The target was the ribosomal protein S18 acetylase RimI-like enzyme from Microbacteriaceae.

Target sequence: MRIRSGDVSQPAEQQLLRDYFGYRAAAFPQAGGYTVTLPDPSQFDGVRGVFLVVDDDSGVPVGCGGIRMLAPDPARDGGAVRAEVKHVWLDPSTRGRGWAGQLLDALEQSARALGATELVLDTHHTLEAAARLYARTGFVPAEAYNDNPNATRWYRKPLDPPPADQHPDVPGRLEG

Starting nanobody, numbered sequentially along the chain: EVQLVESGGGLVQAGGSLRLSCVASGITDPNSPKAWYRQPPGNERDWVATIDGDDTEYADSVKGRFTVSRDNAKNTLYLQMNSLEPEDTATYYCWDLKEWIWGQGTLVTVSS

Computed backbone of the complex, before any changes:
């Protein structure tokens, strides 16, 4: 298994996203109730966000996930610099291998590199496998940070600041 | 009605130990993943540990010092806290994934 940078505009990434949206639509409690919103490529351009692809041992793309930096929202974020986890999906053939946790760890590292102090995500209460993953990887149930009609549950995860080269006068400085 | 009730908190000197308990009643799935979270004074709630079946995971700040366990016959979740530090001062909350509920919390104060 290898995790690499992706480009949401490329054909393999588009196919992974279609698989993700198909899974979400099929899992949604009411047929036709899931709203598909295609990702804006500018949100995952390496500056405002990152999209990652998981390849299996044969180099076949079998999973994806992204983070995007959110605009400040002081009423909801408490001064945190938030990155939102989006579009996490792995092909069912990869189940039971711990790859979802490794993908989340890579997304977390990408978010830290972009200056995030906190991850957020939304999900649906019927997505039990995702909920178990979040419960094991340090996410905290939280109040809604958005009005996504597809979501019924929200999580946050605080990120520790980078260790080396901490200057006391520059809180939240990105590690380069 | 589903309830989680934490107990076992108190005042303890640094280096000491406490064992917290969380008794669940009315839950529909005793095997649901459960977790401990804590809220230090004036701060947001942070993750401490999760148990899912036989699998356990810990926050880095507590690894090697804290142990989460469960007794399904008693519907009770435990947190054994050793080598306590003043930074462990917080209200500790039990949480159940499937029921999506918190307990009322139990306060742990670690004096220097």
């Amino acid at each position: 298994m290898r995790i690499r940078s992706g480009d949401v505009s490329q054909p393999a990434e588009q196919q992974l996203l279609r698989d993700y949206f198909g899974y979400r639509a099929a899992a949604f409690p009411q047929a036709g109730g899931y709203t598909v919103t295609l990702p804006d490529p500018s949100q995952f351009d390496g500056v405002r966000g990152v999209f990652l692809v998981v390849d299996d041992d044969s180099g076949v793309p079998v999973g994806c996930g992204g983070i995007r930096m959110l605009a400040p929202d002081p009423a909801r974020d408490g001064g945190a610099v938030r990155a939102e986890v989006k579009h996490v999906w792995l092909d069912p053939s990869t189940r039971g291998r711990g790859w979802a946790g490794q993908l989340l760890d890579a997304l977390e590292q990408s978010a830290r590199a972009l200056g995030a102090t906190e991850l957020v995500l939304d999900t649906h209460h019927t997505l039990e496998a995702a909920a178990r993953l979040y419960a094991r990887t340090g996410f905290v149930p939280a109040e809604a940070y958005n009005d996504n009609p597809n979501a019924t549950r929200w999580y946050r995860k605080p990120l520790d600041p980078p260790p080396a080269d901490q200057h006391p006068d520059v809180p939240g400085r990105l590690e380069g | 009605e589903v309830q989680l009730v934490e107990s076992g908190g108190g005042l303890v000197q640094a280096g000491g130990s406490l064992r917290l308990s969380c008794v669940a009643s009315g839950i529909t799935d005793p095997n649901s993943p459960k977790a401990w979270y804590r809220q230090p004074p004036g701060n947001e709630r942070d993750w401490v540990a999760t148990i899912d079946g036989d699998d356990t995971e810990y926050a880095d700040s507590v690894k090697g010092r804290f142990t989460v366990s469960r007794d399904n016959a008693k519907n009770t979740l435990y947190l054994q806290m050793n080598s306590l530090e003043p930074e462990d001062t917080a209200t500790y909350y039990c949480w159940d994934l499937k029921e999506w509920i918190w307990g009322q919390g139990t306060l742990v104060t670690v004096s220097s």

Every structure and outcome here was a computational prediction about the binding interface, and none was measured.

## Design 1: Asp52Asn/Leu97Tyr

The predicted grip of the Asp52Asn/Leu97Tyr variant on the target loosened sharply. In the starting binder, Asp52 in CDR2 formed salt bridges with the target's Arg132 and Arg136, while Leu97 in CDR3 rested against Ala131 and Arg132 on the same target helix. With the charge removed and a bulky ring added, the binder could not be placed reliably. Either edit could have been responsible, and the starting sequence remained the working design.

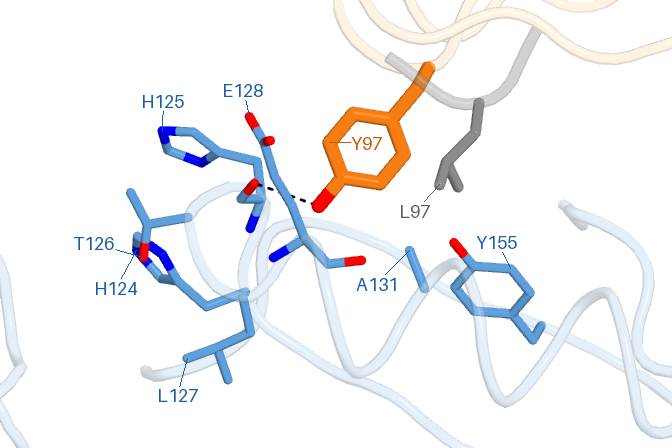
Leu97Tyr near target Glu128, Ala131 and Tyr155, with the old side chain gray, the new one orange and target residues blue. Only one of the repeated predictions is pictured each time, with dashes for its possible hydrogen bonds; a bond that most other predictions lack is treated as absent in the text.

## Design 2: Asp52Pro

With Asp52Pro, the binder was expected to hold the target far less avidly. Proline offered no charge to pair with the target's Arg132 and Arg136, and no dependable binding position emerged. Losing the salt bridges was a likely cause, though proline might also have distorted CDR2.

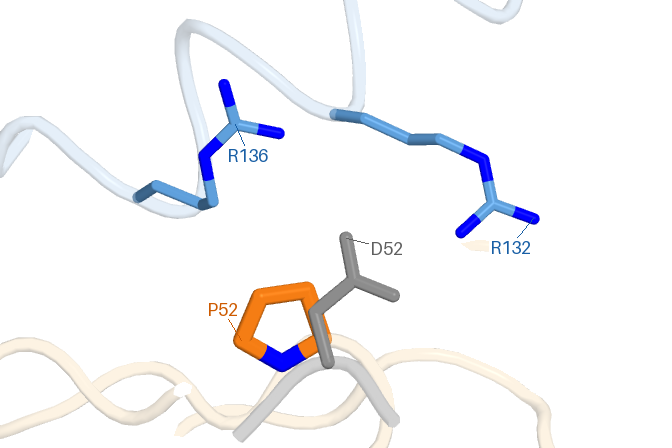
Asp52Pro laid onto the earlier design's pose, beside target Arg132 and Arg136.

## Design 3: Leu97Met

Given Leu97Met, the model expected greatly diminished binding. Leucine had touched the target's Ala131 and Arg132, whereas methionine left the whole arrangement uncertain. Both side chains being hydrophobic, the result suggested that shape mattered here, with a long, flexible chain substituting poorly for a branched one.

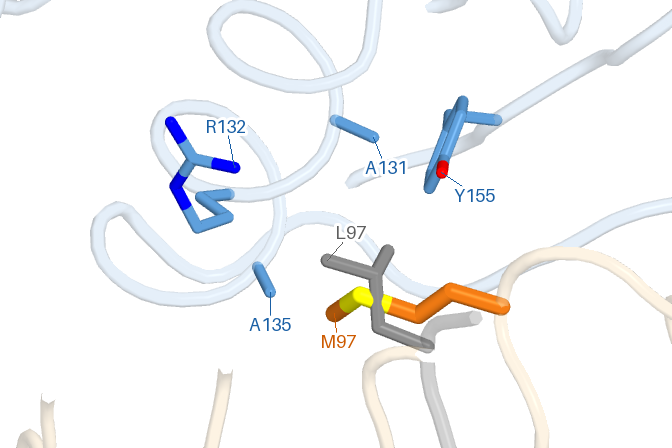
Leu97Met among target Ala131, Arg132, Ala135 and Tyr155.

## Design 4: Thr50Arg/Leu97Phe

The modelled grip of the Thr50Arg/Leu97Phe variant was much looser. The binder's Thr50, in CDR2, had hydrogen-bonded to the backbone of target Ala135 and nestled against that residue and Arg136. Arginine would have brought bulk and positive charge to an already positive helix, and phenylalanine might have crowded it further. Without a trustworthy complex, neither explanation could be checked.

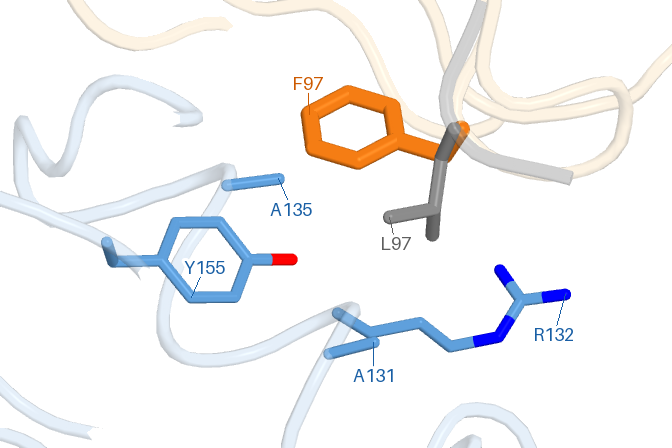
Leu97Phe laid onto the earlier design's pose, near target Ala131, Arg132 and Ala135.

## Design 5: Trp100Tyr

With Trp100Tyr, the nanobody was predicted to bind far less avidly. Its Trp100, in CDR3, had lain across the target's Pro141, Arg153 and Tyr155. Tyrosine kept an aromatic ring, yet the variant found no convincing seat on the target. That patch probably needed the broader face of tryptophan.

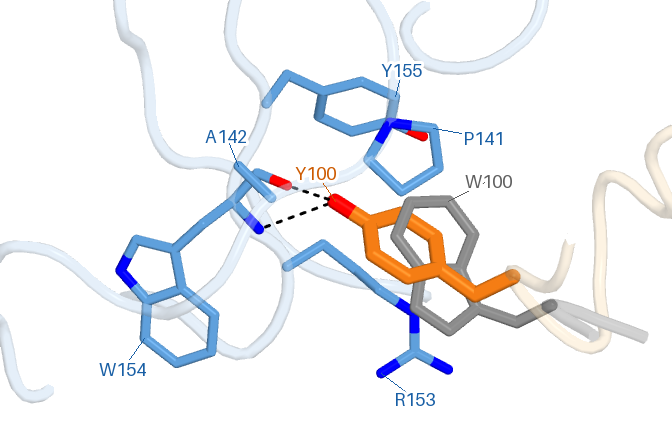
Trp100Tyr beside target Pro141, Arg153 and Tyr155.

## Design 6: Lys98Tyr

Given Lys98Tyr, the model expected improved binding. The binder's Lys98, in CDR3, had only grazed the target's Arg153, whereas tyrosine made a hydrogen bond to the target's Arg132. The edit also removed a positive charge from a neighbourhood rich in arginine, and both effects plausibly helped. This variant became the working design.

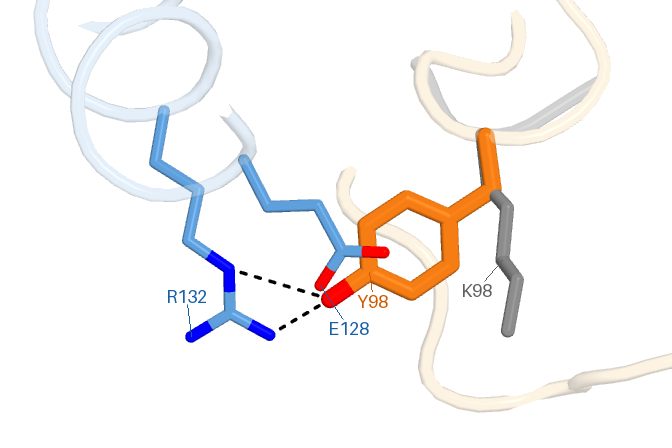
Lys98Tyr with target Glu128 and Arg132.

## Design 7: Leu97Gln/Tyr98Leu

The computed grip of the Leu97Gln/Tyr98Leu variant loosened drastically compared with the new working design. Glutamine put a polar amide where leucine had met the target's Ala131 and Arg132, and a leucine side chain at binder position 98 could not keep the hydrogen bond to Arg132. The binder's placement became unreliable, and the two effects could not be separated.

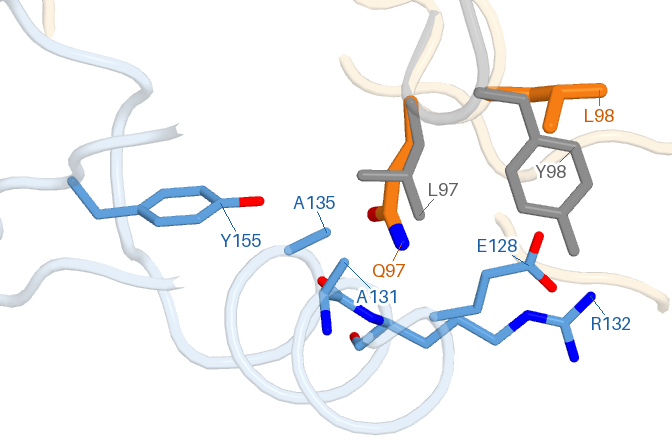
Leu97Gln/Tyr98Leu laid onto the earlier design's pose, near target Glu128, Ala131 and Arg132.

## Design 8: Trp95Leu/Trp100Tyr

With Trp95Leu/Trp100Tyr, much less avid binding was predicted. Both of these CDR3 tryptophans had leaned on the target's Pro141, in the familiar pairing of aromatic rings with proline. Shrinking them left no credible complex. Since Trp100Tyr had already done badly alone, the cost of Trp95Leu stayed unknown.

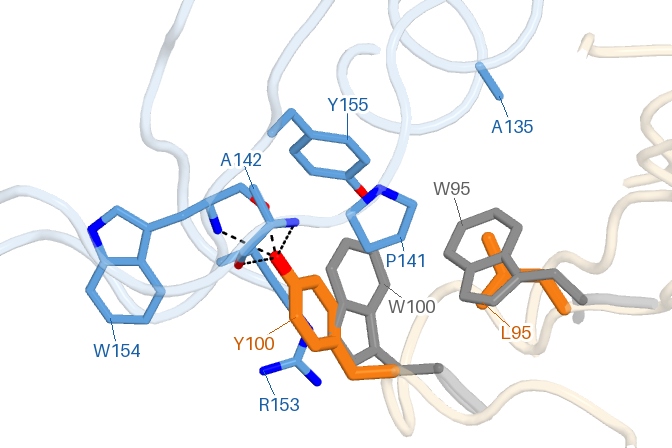
Trp95Leu/Trp100Tyr around target Pro141, Arg153 and Tyr155.

## Design 9: Leu97Trp

Given Leu97Trp, the expected binding was severely diminished. The largest side chain took leucine's place beside the target's Ala131 and Arg132, and the model could no longer position the binder with any certainty. There was probably too little room against the helix for an indole ring.

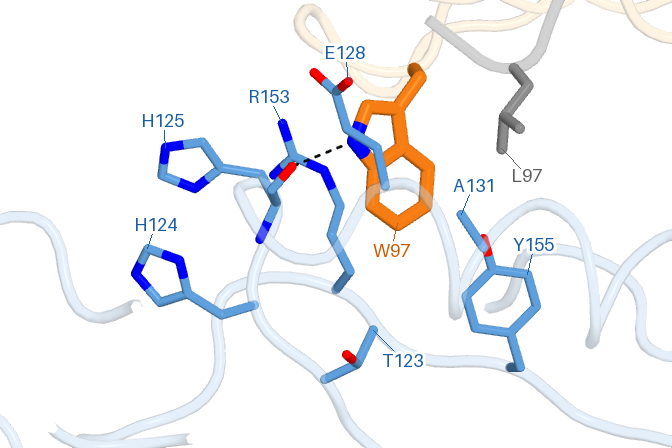
Leu97Trp near target His124, His125, Glu128, Ala131 and Tyr155.

## Design 10: Asp52Ile

The predicted grip of the Asp52Ile variant slackened greatly. Isoleucine presented only hydrocarbon where aspartate had paired with the target's Arg132 and Arg136, and no well-defined complex resulted. Hydrophobic surface apparently could not stand in for the negative charge.

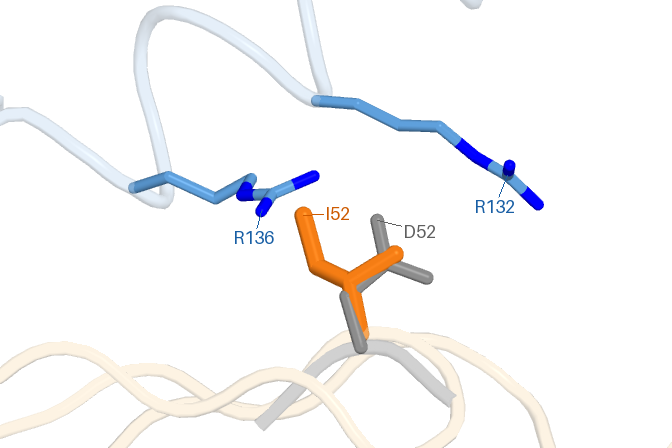
Asp52Ile laid onto the earlier design's pose, beside target Arg132 and Arg136.

## Design 11: Leu97Phe/Tyr98Lys

With Leu97Phe/Tyr98Lys, the binder was modelled as far less avid. Phenylalanine touched the target's Ala131 and Ala135 instead of Ala131 and Arg132. The restored lysine gave up the hydrogen bond to target Arg132 and merely brushed Arg153.

The whole binder also shifted. Its framework residue Glu44 moved from target Arg156 to Pro158, its Arg45 lost a backbone hydrogen bond to target Arg156, and its Tyr37 left target Pro141. The larger ring may have levered the framework out of place, although both edits could have contributed to the outcome.

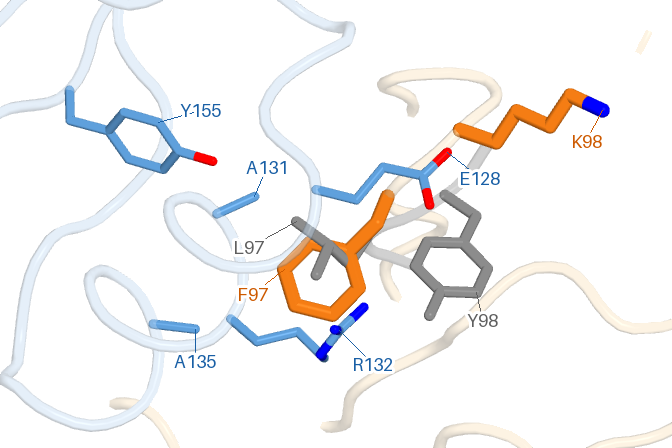
Leu97Phe/Tyr98Lys among target Glu128, Ala131, Arg132 and Ala135.

## Design 12: Leu97Glu

Given Leu97Glu, the model expected much weaker binding. An acid near the target's Arg132 might have seemed a natural partner, but the variant had no reliable placement. Leucine had also covered the target's nonpolar Ala131, and burying a charge there probably cost more than any ion pair could repay.

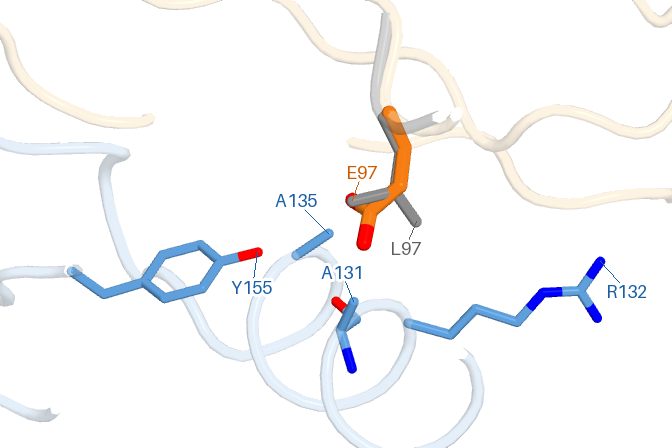
Leu97Glu laid onto the earlier design's pose, near target Ala131, Arg132 and Ala135.

## Design 13: Pro33Met/Asp52Tyr

The modelled grip of the Pro33Met/Asp52Tyr variant loosened by a wide margin. The binder's Pro33, in CDR1, had rested on target Arg132, and methionine kept that contact while reaching target Glu128. Tyrosine also lay against Arg132, but the aspartate's salt bridges were gone.

Again the binder moved, losing the hydrogen bonds from its Tyr37 to the backbone of target Phe139 and from its Arg45 to target Arg156. The new contacts seemed a poor exchange for those polar anchors.

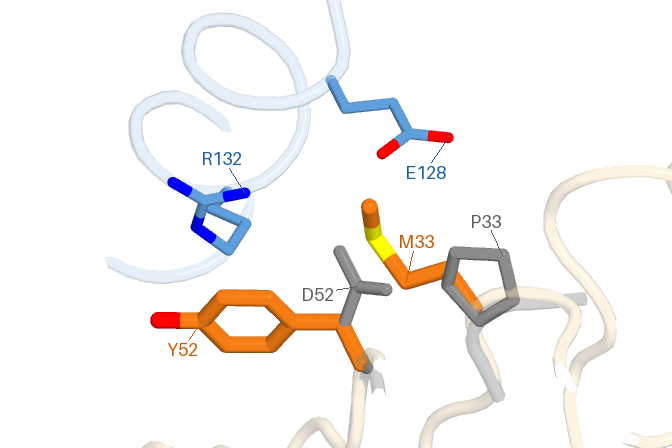
Pro33Met/Asp52Tyr with target Glu128 and Arg132, the old binder laid onto the new pose.

## Design 14: Ser32Ala/Leu97Phe

With Ser32Ala/Leu97Phe, the binder was expected to cling far less avidly. Its Ser32, in CDR1, had made no lasting contact with the target, while its Leu97 had met target Ala131 and Arg132. The new complex was too uncertain to read. Earlier results cast suspicion on the phenylalanine, though an effect of alanine on loop shape could not be excluded.

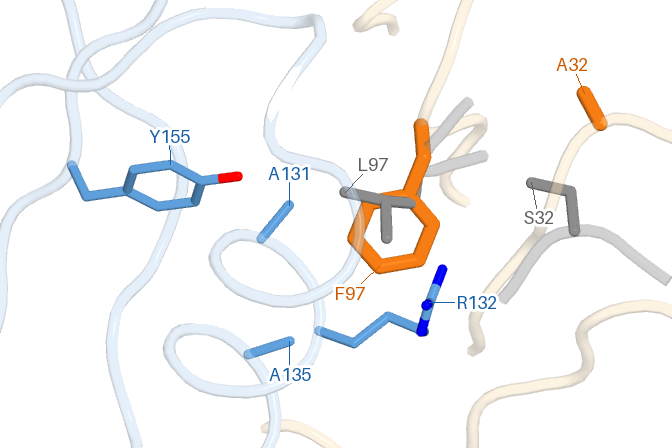
Ser32Ala/Leu97Phe shown with target Ala131, Arg132, Ala135 and Tyr155.

## Design 15: Asp55Ser/Leu97Val

Given Asp55Ser/Leu97Val, the model expected stronger binding. Valine kept the contact with target Ala131 and let go of Arg132, while binder position 55, in CDR2, had no steady contact before or after. The contacts alone therefore did not explain the gain. A shorter branched side chain may have sat more comfortably against the helix, or serine may have helped indirectly. Both edits joined Lys98Tyr in the working design.

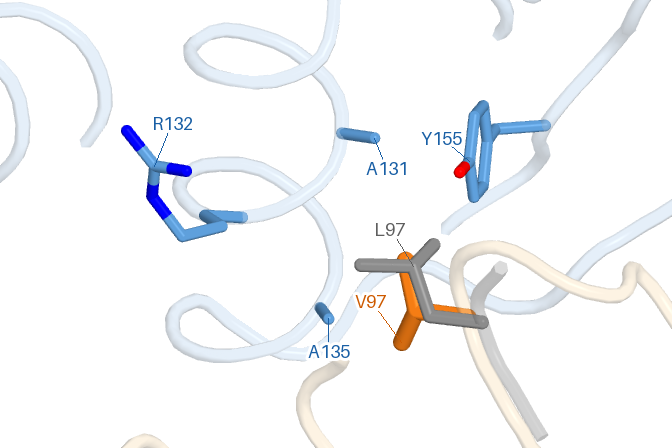
Leu97Val among target Ala131, Arg132, Ala135 and Tyr155.

## Design 16: Asp52Pro/Glu57Phe

The computed grip of the Asp52Pro/Glu57Phe variant weakened steeply. In the updated working design, Asp52 formed a salt bridge with target Arg132, and its CDR2 neighbour Glu57 lay against target Arg136. Replacing both acids left the binder without a dependable position, plausibly because CDR2 no longer complemented the helix's positive charge. The share due to Glu57Phe was unclear.

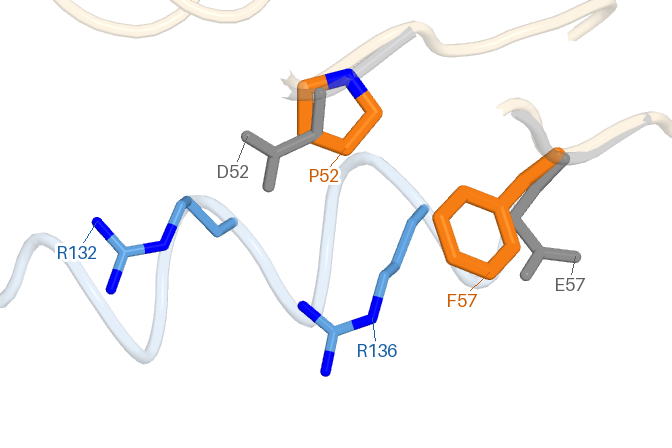
Asp52Pro/Glu57Phe laid onto the earlier design's pose, beside target Arg132 and Arg136.

## Design 17: Pro33Asp

With Pro33Asp, the nanobody was predicted to bind much less avidly. Proline had pressed against the target's Arg132, and although aspartate offered the opposite charge, no convincing complex formed. Proline's nonpolar ring, or the stiffness it lent CDR1, may have mattered more than another acid.

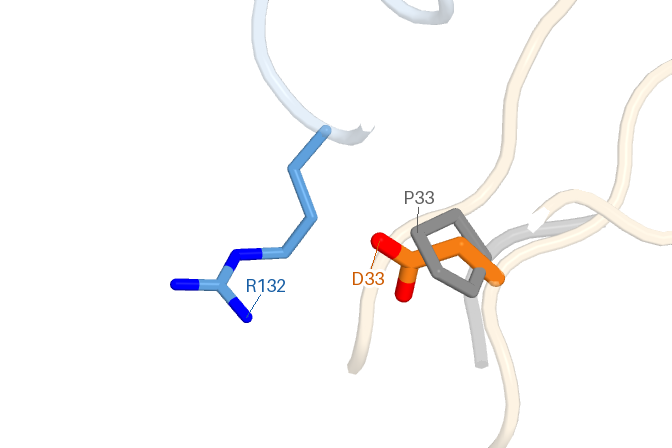
Pro33Asp laid onto the earlier design's pose, next to target Arg132.

## Design 18: Asp52Asn

Given Asp52Asn, the model expected sharply diminished binding. Asparagine preserved aspartate's size and shape but could not form the salt bridge to target Arg132, and the binder's placement became uncertain. So small a change gave the clearest sign that the charge itself mattered.

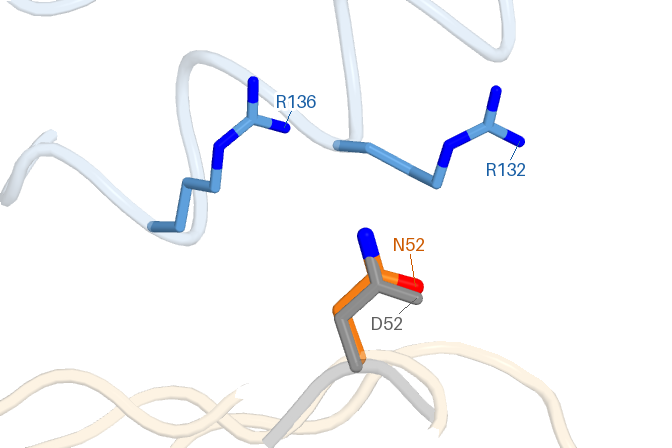
Asp52Asn laid onto the earlier design's pose, beside target Arg132 and Arg136.

## What the predictions favored

The best design overall was Design 15, carrying Asp55Ser/Leu97Val/Lys98Tyr. It was predicted to bind far better than the starting nanobody, and its interface was modelled with confidence.

Final sequence: EVQLVESGGGLVQAGGSLRLSCVASGITDPNSPKAWYRQPPGNERDWVATIDGDSTEYADSVKGRFTVSRDNAKNTLYLQMNSLEPEDTATYYCWDVYEWIWGQGTLVTVSS

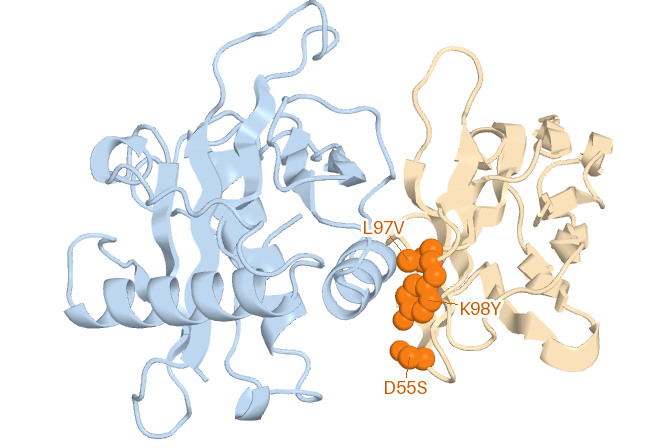
The whole final complex, with the target pale blue, the binder pale orange and the side chains changed by Asp55Ser/Leu97Val/Lys98Tyr as orange spheres.

Against the target helix bearing Arg132 and Arg136, the predictions favored a negative charge at binder position 52, where every replacement of aspartate fared far worse. At binder position 97 they favored a compact, branched hydrophobic side chain, either leucine or valine, though valine was only tried alongside Asp55Ser. At position 98 they preferred tyrosine to lysine. In the final complex that tyrosine lay against target Glu128 and Arg132, hydrogen-bonded to Arg132 and made a backbone hydrogen bond with target Arg153. The binder's Pro33, Thr50 and Glu57 completed this face, although the last two were never edited alone.

Beside the helix, the favored binder gathered the aromatic rings of Tyr37, Trp95, Trp100 and Trp102 around the target's Pro141, and even tyrosine could not replace Trp100. Its framework added hydrogen bonds from Tyr37 to target Phe139 and from Arg45 to target Arg156, along with a salt bridge from Glu44 to that same target arginine.

The predictions thus favored keeping those rings and framework anchors in place. They argued against neutralizing the binder's Asp52, shrinking its Trp100, trading its Pro33 for aspartate, or putting a long, aromatic or polar side chain at position 97.